# A minibinder for a bacterial DUF4847 domain-containing protein

Target sequence: MKLKSILYLLITLPLLWSCNNEDNIEDIFSSGTWYLINFYGGGLDDAGTPEFTPKDDNATLEVIQKFTIVFNNDNTFKASAQNITFEGIWEANGKDRSVSINIEDRRNSTNLSNKFMDALVNARFYKGDSNYLRLAPEDKKSFIQLRHN

Starting binder: DEEKKLTDEEKKELLSKLEIAFDELYEEKYLSARYAQDTIQNMKWALEDGFSKKQIKKYLDQLEYYKSFFESGNKDFSFISEFISFFRDFFGLD

The two are predicted to dock like this:
Amino acid sequence: MKLKSILYLLITLPLLWSCNNEDNIEDIFSSGTWYLINFYGGGLDDAGTPEFTPKDDNATLEVIQKFTIVFNNDNTFKASAQNITFEGIWEANGKDRSVSINIEDRRNSTNLSNKFMDALVNARFYKGDSNYLRLAPEDKKSFIQLRHN
Amino acid sequence: DEEKKLTDEEKKELLSKLEIAFDELYEEKYLSARYAQDTIQNMKWALEDGFSKKQIKKYLDQLEYYKSFFESGNKDFSFISEFISFFRDFFGLD
Repeated sequence: MKLKSILYLLITLPLLWSCNNEDNIEDIFSSGTWYLINFYGGGLDDAGTPEFTPKDDNATLEVIQKFTIVFNNDNTFKASAQNITFEGIWEANGKDRSVSINIEDRRNSTNLSNKFMDALVNARFYKGDSNYLRLAPEDKKSFIQLRHN
Repeated sequence: DEEKKLTDEEKKELLSKLEIAFDELYEEKYLSARYAQDTIQNMKWALEDGFSKKQIKKYLDQLEYYKSFFESGNKDFSFISEFISFFRDFFGLD
């Protein structure tokens, strides 16, 4: 325990001191079931504009807030939207907050389900923590946001 | 729009107020309360990443909009009004 324990501690210390602003992808993406909140228009610098509002679009919000995605640690995902489930592969990089999602054997579905699948496939950047996940395309003129519950 | 720079003490104070407002909304059953929580989370990320007064104003306008639906319940939501007022005053917004 003596020398090996000291050596193990010394080896791990440089890893801890190798600080950067790198996200822990597993703690964010694989933290549980993600439920869709909304689709957002407008740029991120403009605060984003939720596409559906509680006053005018309550029925639509009741539908989309049941859309789910689960990102597994083996780079697979499973998702559900209305009467369709779908799956595929995903990757993310915590250094530059990049993301890529690919749906296998994609099928045409409802307008809202297709919109969710499009947002996933077009995602290039993320921001998130263990409670919230945002996915945005390359141009960042729109995004979706998800939360746990 | 003008980029705002916060001191560490200002950032701590603003983030604390965001967390308190978020937690007060967490137990609410209203759909508007859930979307207000999402707006508060977006404000948190904006404060962390860099923001403009225009962006903050739009978040506060979103919160004002969601607040207008809380009045259908019997619970006192004055803390959201106080939250919005504080942030408008802090950033010099009307």

Nothing was assayed: all structures and all effects on binding are a model's predictions.

## Helix 3 and the target's K55 loop

The first swap, F69H in binder helix 3, seemed to help predicted binding and was kept. Both rings lay against target K55, and the more polar histidine may have better suited that charged loop residue. Elsewhere the binder gained contacts with target D45, P54 and N58, while its K54 lost a salt bridge to target D46, so the benefit may not have been local.

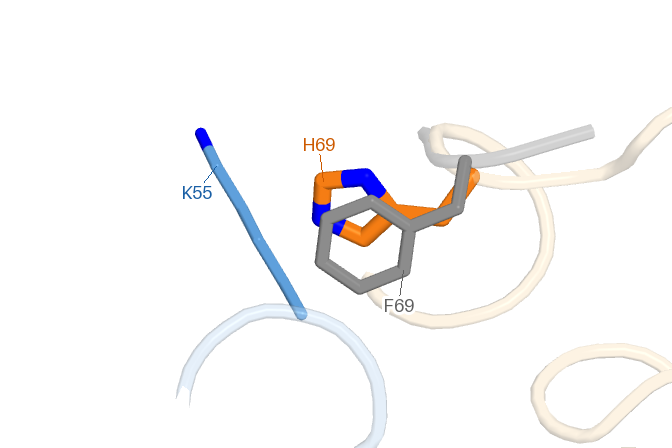
F69H beside target K55, with the old side chain in gray, the new one in orange and the target in blue. Here and below, any dashes link polar atoms that lie close in one sampled model; a bond that most other predictions lack is treated as absent in the text.

## Helix 2 along the target's strands

With Y35W and K44A in helix 2 and K58I in helix 3, predicted affinity fell far below that of the best design so far. The model could no longer place the binder with confidence. Binder Y35 had nestled among target I37, N38, P54 and L61, hydrogen-bonding to the first two, and tryptophan may have been too large there. Isoleucine also could not keep binder K58's salt bridge to target D46, while binder K44 had had no steady partner. The cause could not be singled out.

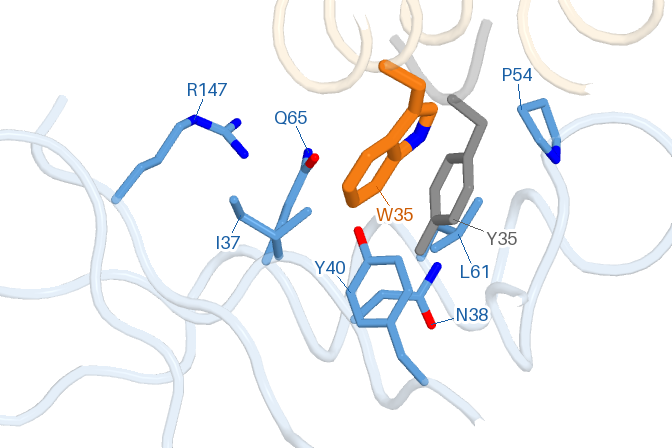
Y35W with target I37, N38, P54 and L61.

The modelled grip of the variant with F22H, R34I and Y65E, one swap in each helix, tightened, and all three were carried forward. Binder H22 kept the ring contact with target Y132 and added a hydrogen bond. Binder R34 had hydrogen-bonded to target Q65 and N149 but sat near the equally positive R147. Isoleucine rested against that arginine instead, plausibly relieving repulsion, although binder K29 now came near it. Binder position 65 only grazed target K55 before and after. No swap could be credited alone.

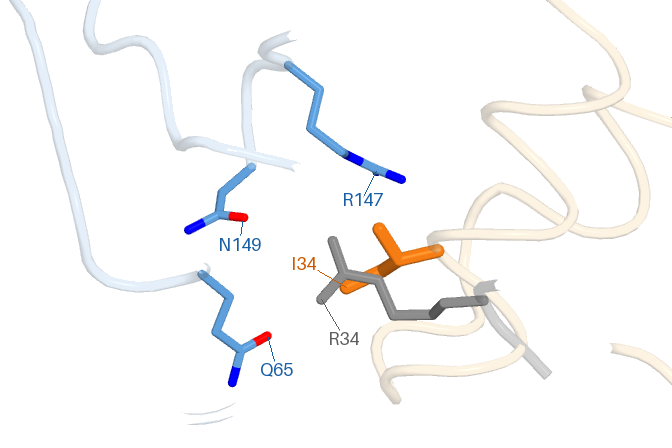
R34I with target Q65, R147 and N149.

D49E, in helix 2, seemed to hurt predicted binding and was dropped. Glutamate kept the aspartate's salt bridge to target K127 and also leaned on that lysine. The contacts did not explain the loss, though a longer, more flexible side chain may cost more to hold in place.

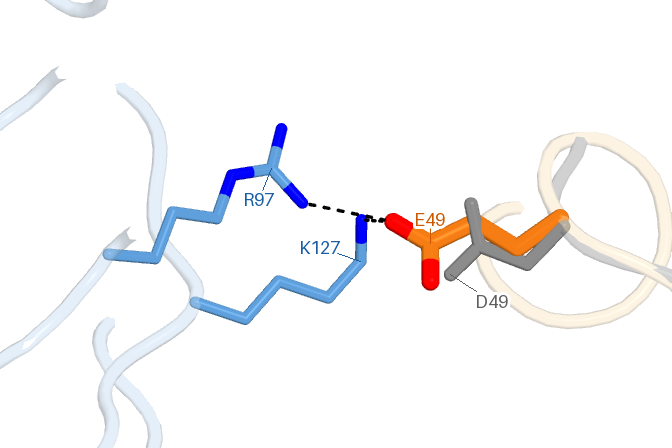
D49E with target R97 and K127.

Predicted affinity also decreased when D49E was combined with Q41H in helix 2 and D76A in a loop. Binder H41 reproduced glutamine's hydrogen bond to target D129 and its contact with Y132. Binder E49 now paired with both target R97 and K127, and position 76 had no lasting contact. The extra salt bridge brought no net benefit, and D49E was the natural suspect, having done poorly alone.

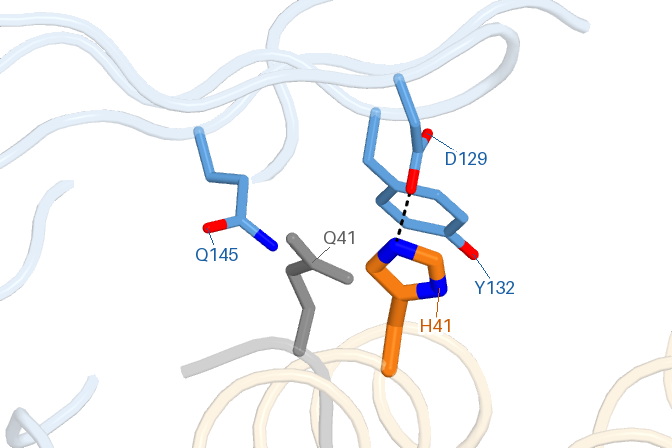
Q41H with target D129, Y132 and Q145.

The modelled grip of the L18G, Q41H and Y59F variant neither tightened nor loosened, so the best design so far stood. Binder H41 again met target D129 and Y132. Position 18, in helix 1, stayed clear of the target, while phenylalanine in helix 3 lost the tyrosine's contact with target A47. That contact appeared dispensable, unless the swaps offset one another.

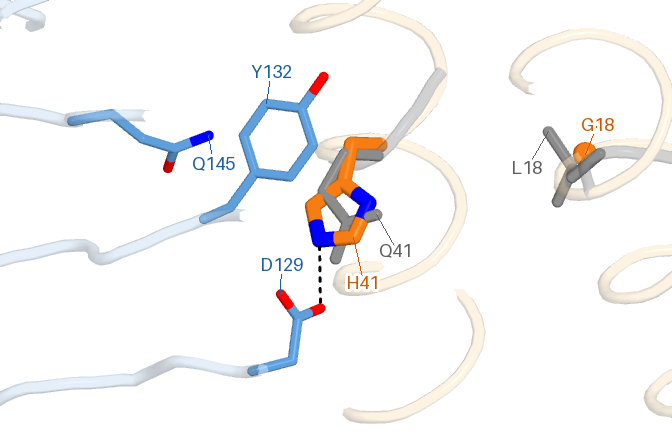
Q41H and L18G, with target D129, Y132 and Q145.

K11W in helix 1, with S32W and Q41L in helix 2, seemed to hurt predicted binding severely. Binder L41 still touched target Y132 but, unlike glutamine or histidine, could not hydrogen-bond to D129. Binder W11 found a new contact at target I11, and W32 extended serine's contact with target P54 to K55. The binder shifted, and its Y66 and H69 left those two loop residues. Either the added bulk or the missing hydrogen bond could have been responsible.

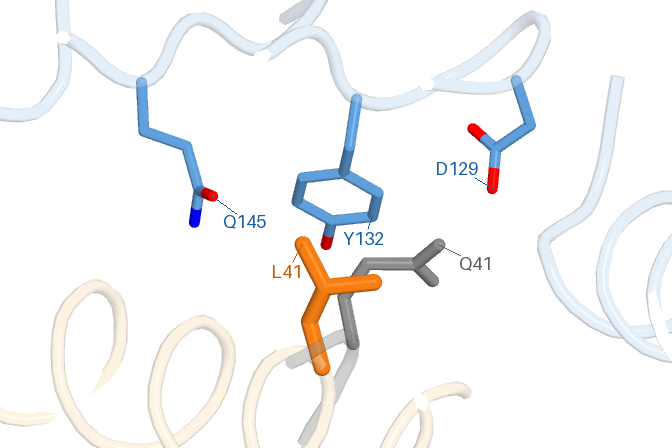
Q41L with target D129, Y132 and Q145.

## The target's D45–T49 loop and the strands around R147

Following E19K, I34F and K58N, one in each helix, predicted affinity dropped sharply. Binder F34 added target I37 to its contact with R147. Binder K58 had touched target A47 and hydrogen-bonded to T49, whereas asparagine bonded to D45 and lay against T49. Position 19 had no steady partner. The binder moved, separating its Y35 from target P54 and its H69 from target K55, perhaps to make room for the phenyl ring.

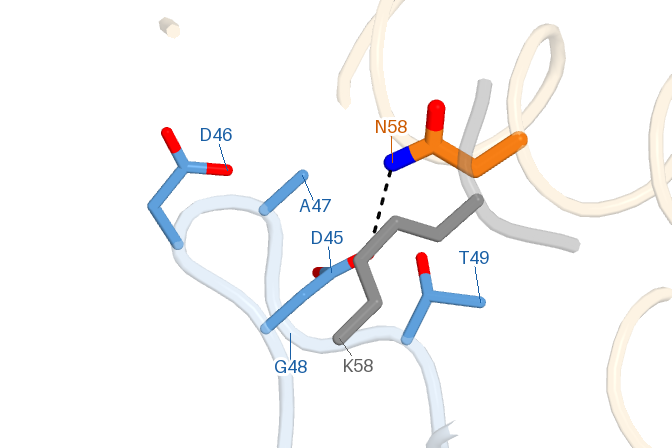
K58N with target residues D45 to T49.

The modelled grip of the D8Q, D38E and E65V variant loosened greatly. In helix 2, binder D38 had touched target I37 and hydrogen-bonded to Y40 and Q145. Glutamate kept all of this and pressed more closely on the latter two, which may have meant crowding. Binder V65 lost a faint contact with target K55, along with a charge complementary to it, and binder L31 left target E62. Position 8, in helix 1, remained out of contact.

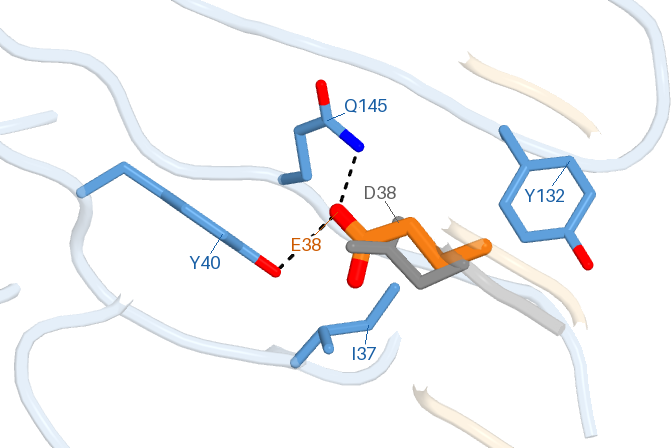
D38E with target I37, Y40, Y132 and Q145.

K58R, in helix 3, seemed not to matter for predicted binding and was not kept. Arginine preserved the charge but only brushed target A47 and T49, giving up lysine's hydrogen bond, and binder H69 slipped off target K55. Neither contact appeared essential.

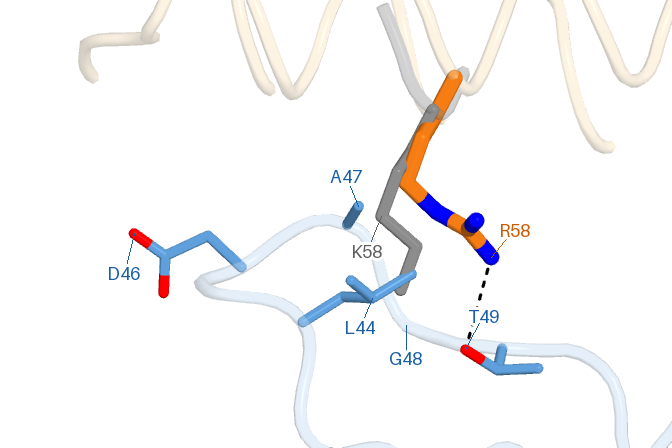
K58R with target L44, D46, A47, G48 and T49.

Predicted affinity decreased steeply with D23L in helix 1 plus I34Y and Q37Y in helix 2. Binder Y34 added a hydrogen bond to target R147, while Y37 traded glutamine's bond to that arginine for contact with target Y132. Position 23 touched nothing consistently. The pose changed and binder H22 lost Y132 altogether, possibly displaced by the new ring at 37. Both variants with an aromatic at 34 had now shifted and fared badly, though each carried other swaps.

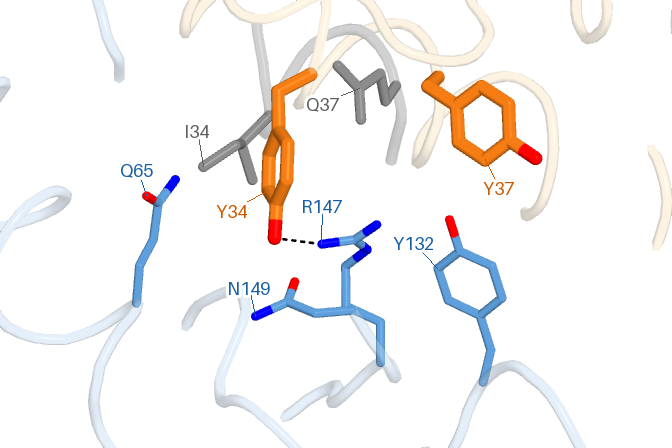
I34Y and Q37Y with target Q65, Y132, R147 and N149.

## Helices 1 and 2 and the target's Y132 and L61

The modelled grip of the variant with Q41H alone was essentially unchanged, and glutamine stayed. Either side chain hydrogen-bonded to target D129 while resting on Y132. This suggested that Q41H had been a bystander in the earlier combinations.

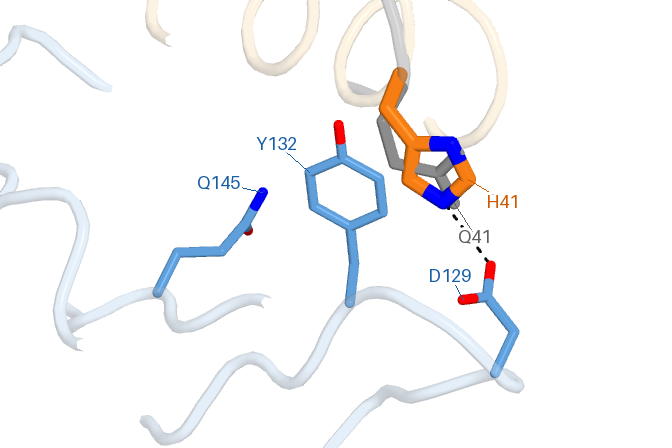
Q41H with target D129, Y132 and Q145.

L31I, in helix 2, seemed to weaken predicted binding. Leucine had lain along the target helix at N58, L61 and E62, and isoleucine exchanged N58 for target P54. Branching close to the backbone may have fitted this surface less well.

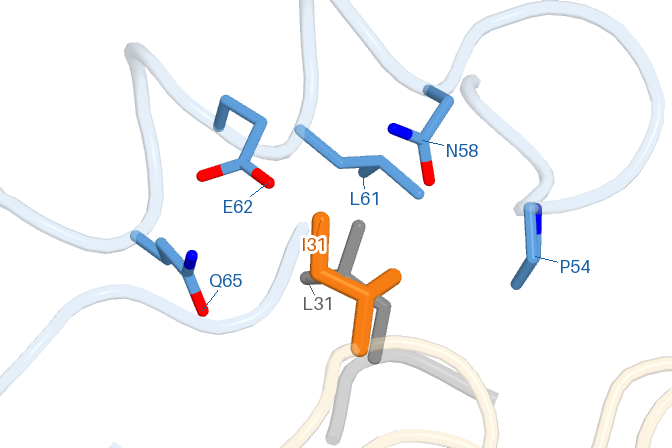
L31I with target P54, N58, L61, E62 and Q65.

After E19D in helix 1, predicted affinity was maintained, and the swap was not adopted. Neither acid contacted the target steadily, so shortening it presumably had little to disturb.

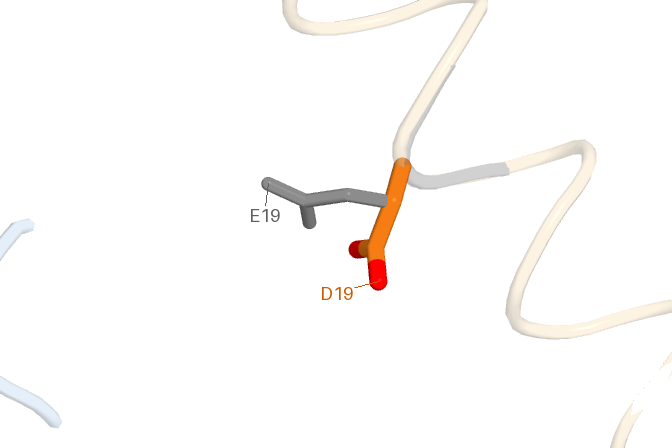
E19D, with the old binder laid onto the new pose and no target residue near enough to draw.

The modelled grip tightened with L31A and Y35L in helix 2 and Q55M in helix 3, and this variant became the best design so far. Binder A31 touched only target L61. Binder L35 kept target N38, P54 and L61 but gave up I37, including tyrosine's hydrogen bond to its backbone. Binder I34 gained target I37 and Q65, and D38 rested against target Q145, as though the smaller side chains had let helix 2 settle closer. Binder M55 lay along target D45 and D46, where glutamine had touched A47. The gain belonged to the three swaps together.

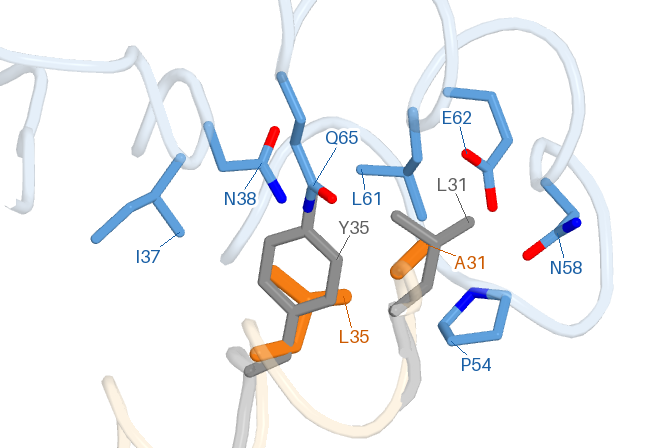
Y35L and L31A with target I37, N38, P54, N58, L61, E62 and Q65.

D38A, Q41H and D49E, all in helix 2, together seemed to make little difference to predicted binding and were not kept. Alanine lost the hydrogen bonds to target Y40 and Q145 but touched I37 and Y132. Binder H41 preserved glutamine's contacts, and E49 paired with target R97 and K127 while nearing the like-charged D45. New hydrogen bonds from binder Y26 to the target N149 backbone and from W45 to target D129 may have made up for the losses.

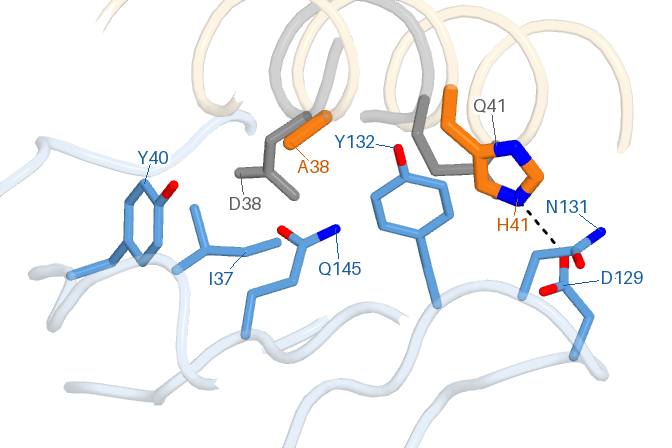
D38A and Q41H with target I37, Y40, D129, Y132 and Q145.

With K29I in a loop, D49A in helix 2 and E65K in helix 3, predicted affinity fell heavily. Binder I29 removed a positive charge near target R147, and K65 formed a salt bridge to target D56 where glutamate had skimmed T53 to K55. Binder A49, however, lost the salt bridge to target K127. The binder shifted, and its Q41 no longer bonded to target D129. The missing acid at 49 was a plausible cause, though it was not tested alone.

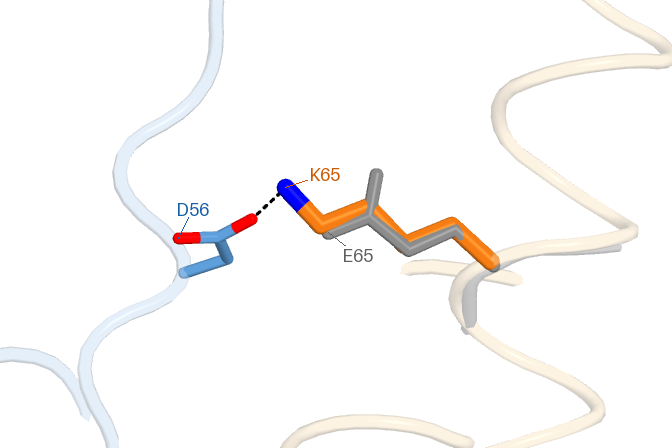
E65K with target D56, the old binder laid onto the new pose.

## The interface as a whole

The best design overall carried F22H, L31A, R34I, Y35L, Q55M, Y65E and F69H. It was predicted to bind far better than the starting binder, with a confidently modelled interface.

Final binder: DEEKKLTDEEKKELLSKLEIAHDELYEEKYASAILAQDTIQNMKWALEDGFSKKMIKKYLDQLEEYKSHFESGNKDFSFISEFISFFRDFFGLD

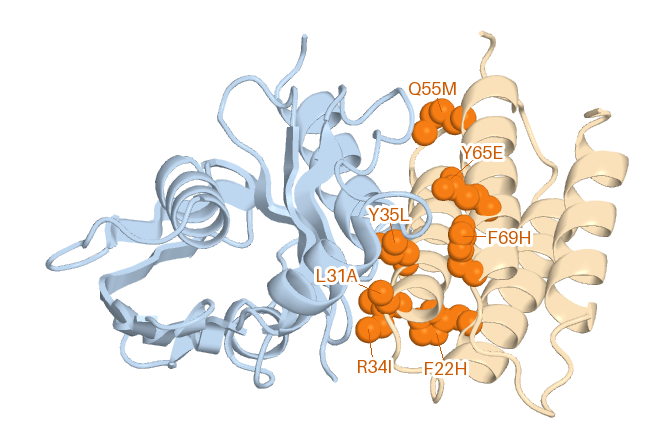
The final complex, with the target pale blue, the binder pale orange and the side chains that differ from the start as orange spheres.

The predictions favored an interface carried by binder helix 2. At one end, compact nonpolar residues (A31, I34 and L35) covered target I37, P54 and L61. Further along, the chemistry turned polar: binder D38 bonded to target Y40 and Q145, glutamine or histidine at 41 to target D129, and D49 to target K127. Binder N42, bonded to target R134 and Q145, and W45, lying across target K127, G128, Y132 and R134, were never varied. At the edges, the favored design set H22 against target Y132, M55 against the D45 loop, and Y66 and H69 against the P54 loop.

As single swaps, the predictions disfavored isoleucine at binder position 31 and glutamate at 49. On the weaker evidence of combined swaps, they argued against new aromatics at 32, 34 and 37, tryptophan at 35, glutamate at 38, leucine at 41, and losing the acids at 49 and 65. Overall they favored modest side chains that let helix 2 lie close to the target, and extra contacts alone did not reliably help.